A helical minibinder against a DUF2059 domain protein

The site on this DUF2059 domain-containing protein from Anaeromyxobacter is built mostly of helices and lined with aliphatic, aromatic and methionine side chains. Such a surface offers few hydrogen bonds, so a partner faces the problem of recognizing it largely by shape. All structures and binding effects described here are computed by a prediction model, not measured in a laboratory.

Target sequence: MKHLLAVLVPALLLASAPRARAADPAQPTPVAVELARYVLPEENWNRTLTGISQQTVQYLSQMAQQQGGSTQPELFEKLMKQIMSIYSYQEIVDLQASVLAKHYTEAELRELLAFYKTPIGQKTIRVMPDVAQDVNGQMMAVMQQRLPAVLEKLKPEFEKAAAEHQASGGATAAPASEKPARKK

Starting binder, the first baseline: SNYVEAVIRFQESAAPLVSAIIDVIEDGKNGDDEEKEKALKELEEAIEDFAKSFLSLAFVSSQ

The 63-residue binder lays its first helix against target Y59, L60 and M63, and its second across target W45, I52, M80 and I83.

The first mutant, F59->Y with Q63->T, is predicted to associate about as readily as the baseline, which stays. Near the end of the second helix, Y59 keeps the contact with target I92 and adds Q96, while T63 trades a hydrogen bond to target Q96 for contact with V39. Binder Y3 also gains hydrogen bonds to the target backbone, without net benefit.

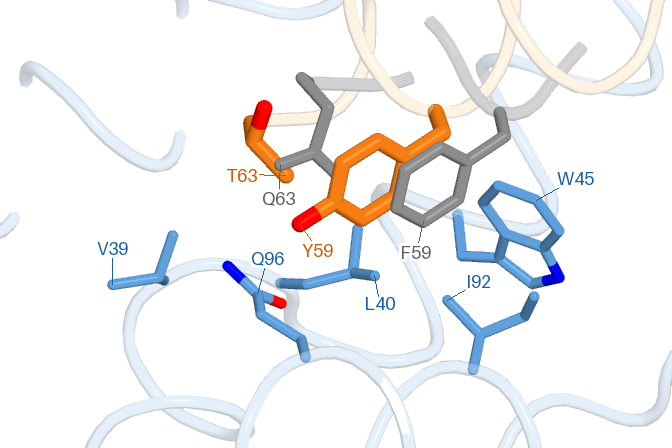
F59->Y and Q63->T near target V39, I92 and Q96, with old side chains gray, new ones orange and target residues blue. These views use one predicted model apiece and draw its polar contacts as dashes; a bond that most other predictions lack is treated as absent in the text.

For F50->M with A58->M, the modelled interface binds far worse, and no reliable pose emerges. In the baseline's second helix, F50 lies against target T56, L60, M80 and I83, and A58 against W45. Losing the rigid ring or crowding the alanine's place could each be responsible.

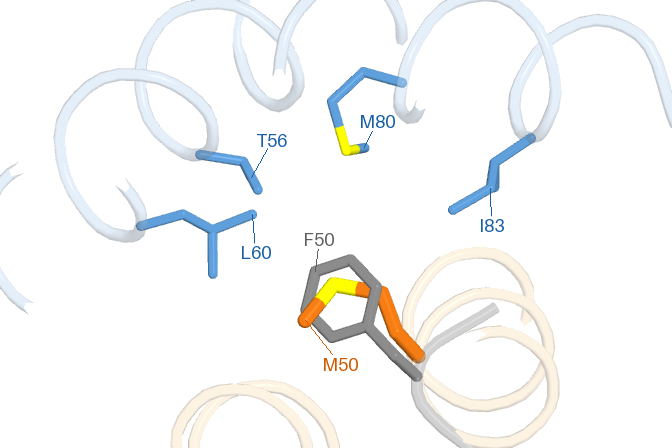
F50->M laid onto the baseline pose, beside target T56, L60, M80 and I83.

According to the prediction, E44->Y with A51->I makes the binder worse at holding the target. Both lie in the second helix. Y44 lacks the glutamate's hydrogen bond to target H3, while I51 extends from target I83 to I86. The pose shifts, and binder I21 and L55 lose target F76 and I86 respectively, suggesting that the larger side chain at 51 displaces its neighbors.

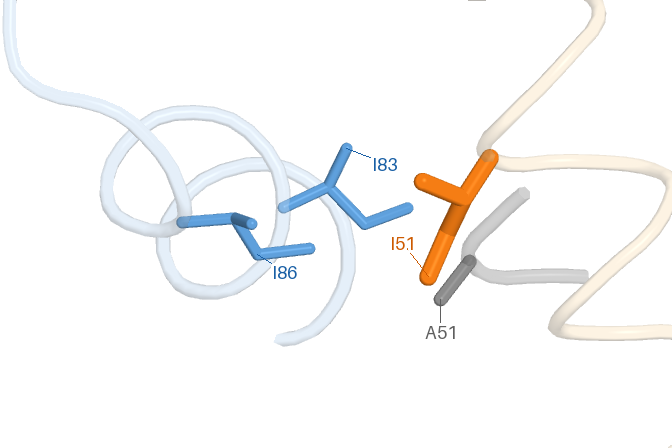
A51->I beside target I83 and I86.

Consider E44->M with L55->S, which is predicted to worsen binding. The bond to target H3 disappears and the pose moves. In the second helix, L55 touches target I83, I86 and Y87, but serine retains only Y87, plausibly leaving nonpolar surface uncovered.

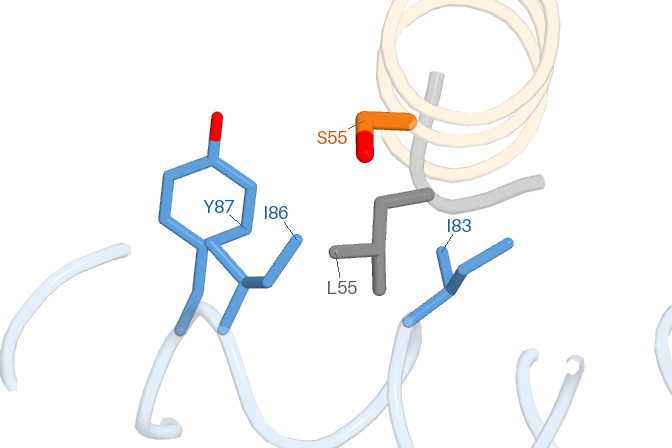
L55->S beside target I83, I86 and Y87.

The computed verdict on S19->N with L40->M is probably no real difference in affinity. Position 19, in the first helix, only grazes target Q67 with either side chain, and position 40, in the second, has no lasting contact. The baseline is unchanged.

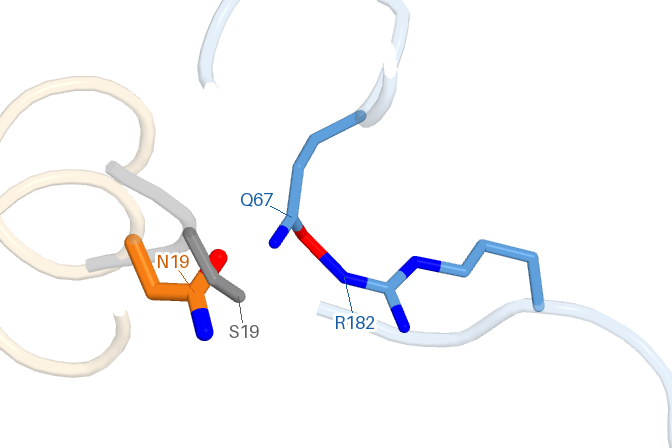
S19->N with target Q67 and R182.

The mutant carrying I47->M and F54->N is predicted to associate far less readily, and cannot be placed with confidence. Binder I47 has no persistent partner, whereas F54, in the second helix, nestles among target I52, S53, M80, I83 and M84. Replacing that ring with a small polar amide is the likelier cause.

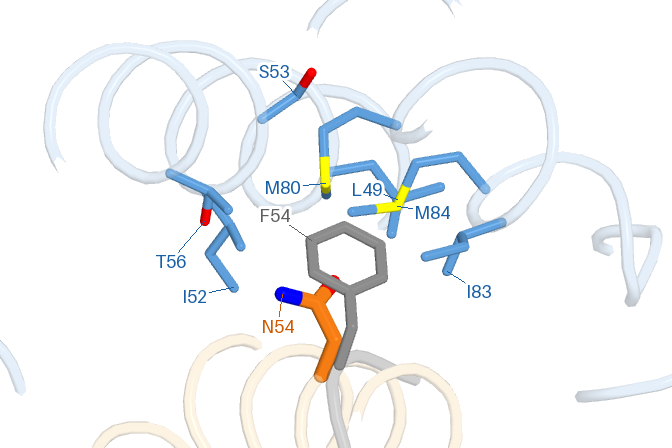
F54->N among target L49, I52, S53, M80, I83 and M84.

With A51->F and L55->V, the modelled interface binds far worse, again without a dependable pose. Both original residues rest on target I83, a helical turn apart. Phenylalanine may be too large for the alanine's space, and valine too short to cover target I86 and Y87; their effects cannot be separated.

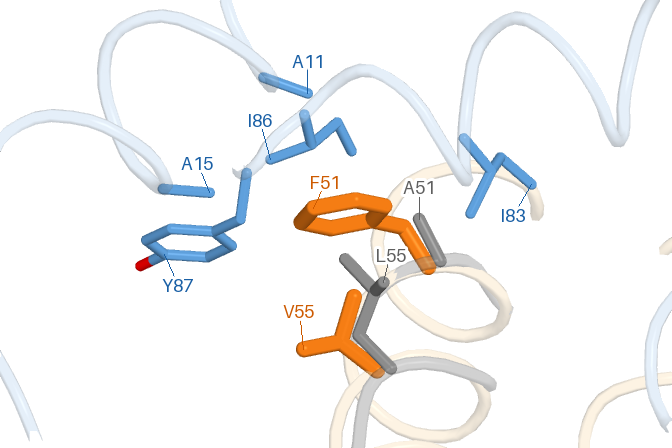
A51->F and L55->V laid onto the baseline pose, near target I83, I86 and Y87.

In the prediction, Q11->K with E44->D leaves the binder better at holding the target, and this mutant becomes the baseline. In the first helix, K11 brushes target Y59 just as glutamine does, while D44 gives up the hydrogen bond to target H3. The contacts do not explain the gain, but that bond appears dispensable, so its loss is a doubtful explanation for the earlier setbacks.

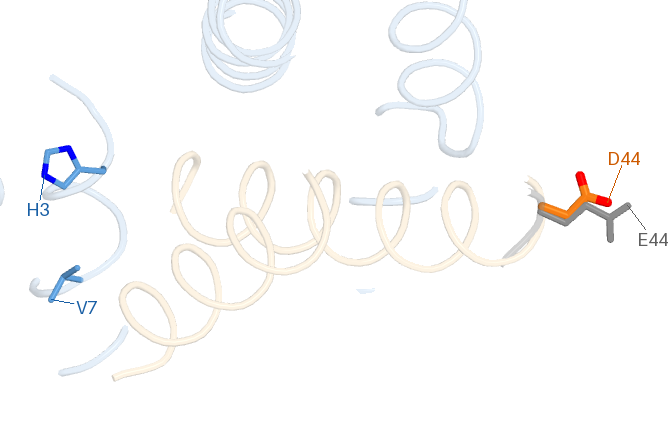
E44->D with target H3 and V7.

Take V24->A with A58->V, which is expected to improve binding and is carried forward. Position 24, in the first helix, stays clear of the target. Where A58 meets only target W45, valine also reaches T48, L49 and I52. A compact branched group probably fills a hollow that may be too shallow for methionine. Elsewhere, binder F59 gains target L40 and binder I22 loses A64.

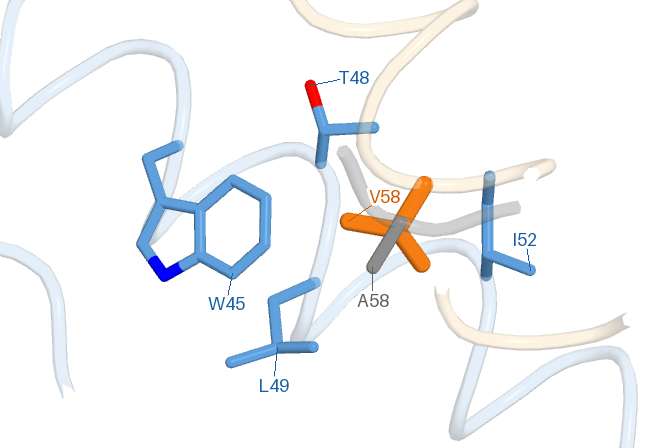
A58->V among target W45, T48, L49 and I52.

For D23->N with E42->S, the predicted affinity is probably no different, and the baseline stands. Each mutation removes a negative charge, one from each helix, at a position without consistent target contact before or after.

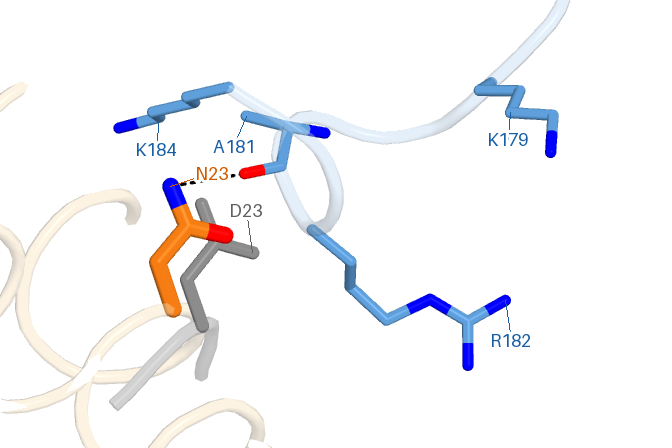
D23->N with target K179, R182 and K184.

The mutant with E45->K and L55->F associates more readily in the model and becomes the baseline. Binder position 45 remains out of contact. F55 keeps the leucine's partners, target I83, I86 and Y87, and adds W45, L49 and M84, although binder F59 loses target L40 and Q96. The broad ring spanning both sides of the site is the likely benefit, though the charge reversal may contribute.

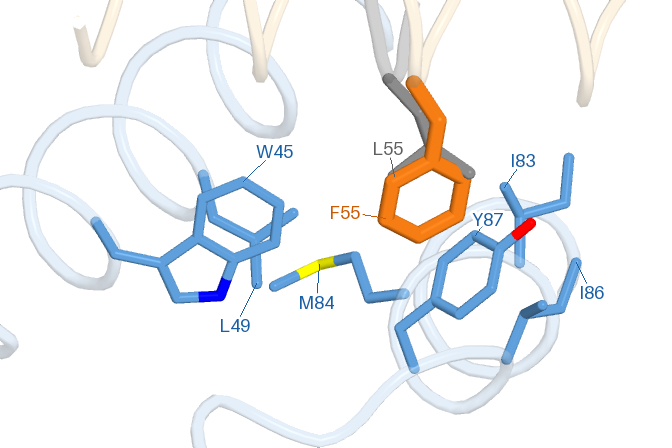
L55->F among target W45, L49, I83, M84, I86 and Y87.

For F50->Y with S62->P, the computed interface binds far worse, with no trustworthy pose. Tyrosine brings a hydroxyl to the mostly nonpolar patch around target L60 and M80. Proline, which lacks a backbone NH, may distort the helix end where S62 meets target W45 and T48. Either could account for the loss.

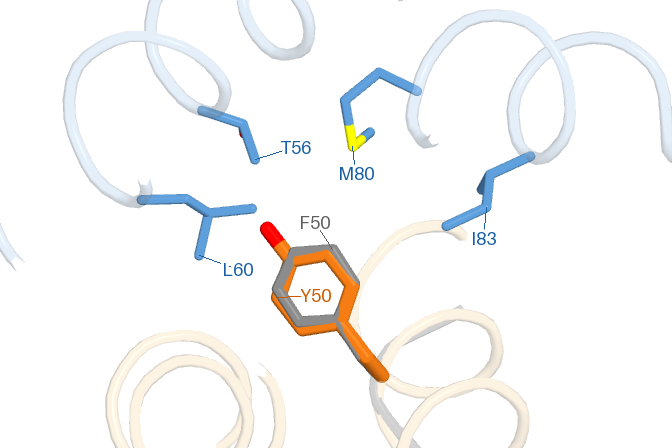
F50->Y laid onto the baseline pose, beside target T56, L60, M80 and I83.

By the prediction, V18->I with F59->V makes the binder worse at holding the target. In the first helix, I18 keeps target L60, A64 and Q67 but exchanges M63 for F76. V59 retains target W45 and loses I92, presumably for lack of reach. The pose shifts, pulling binder I22 from target G69 and binder S62 from W45.

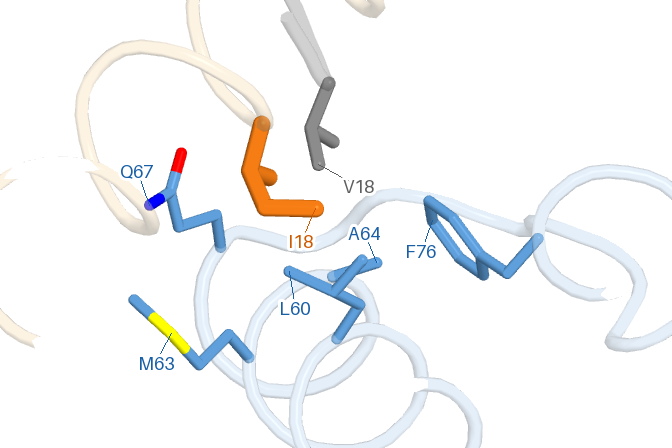
V18->I among target L60, M63, A64, Q67 and F76.

Consider E35->Q with F55->K, which is predicted to weaken binding greatly. Position 35, in the second helix, touches the target in neither form. Of the ring's partners, lysine keeps only target Y87, probably because a charged group is costly to bury among nonpolar side chains.

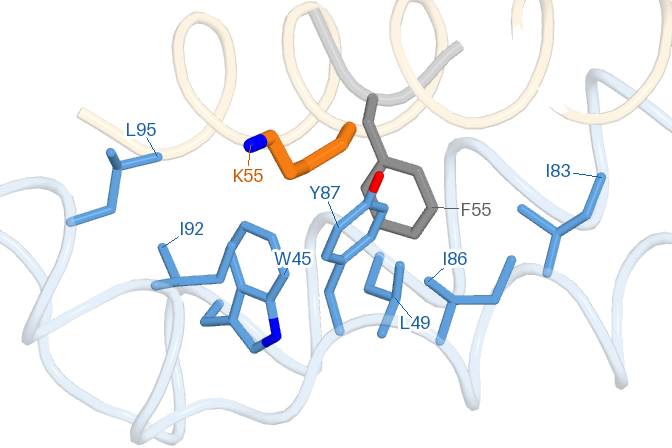
F55->K near target W45, L49, I83, I86 and Y87.

The computed verdict on F54->I with F55->Q is a large loss in affinity. I54 keeps target I52 and M80 and gains T56, but loses L49, S53, I83 and M84. Q55 touches target Y87 and hydrogen-bonds to the backbone of I83, which apparently cannot compensate for removing both rings.

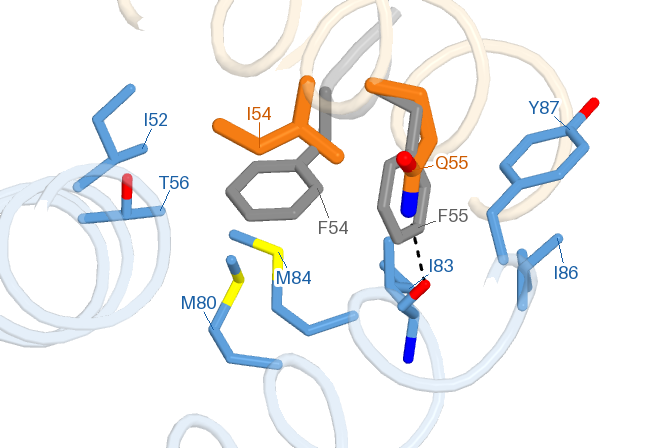
F54->I and F55->Q near target I52, T56, M80, I83 and Y87.

The best design carries Q11->K, V24->A, E44->D, E45->K, L55->F and A58->V. It has a confidently modelled interface and is predicted to bind far better than the starting binder.

Final sequence: SNYVEAVIRFKESAAPLVSAIIDAIEDGKNGDDEEKEKALKELDKAIEDFAKSFFSLVFVSSQ

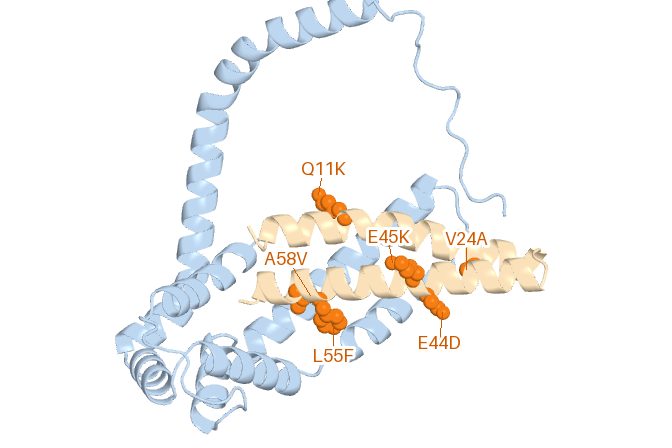
The final complex, with the target pale blue, the binder pale orange and the mutated side chains as orange spheres.

The predictions favor a continuous nonpolar face on the binder's second helix. Phenylalanines at 50, 54 and 55 cover the target from L60 and M80 across to W45 and Y87, with a small alanine at 51 against target I83, a compact valine at 58 against W45, L49 and I52, and an aromatic ring at 59 reaching I92. On the first helix, binder F10, A14, L17 and V18 cover the target stretch from T56 to Q67.

Because the mutations come in pairs, these preferences are inferences. They argue against polar or charged groups at 54 and 55, replacing F50, enlarging A51, shortening 59 and placing proline at 62. Peripheral hydrogen bonds appear to matter less than a close fit between nonpolar surfaces.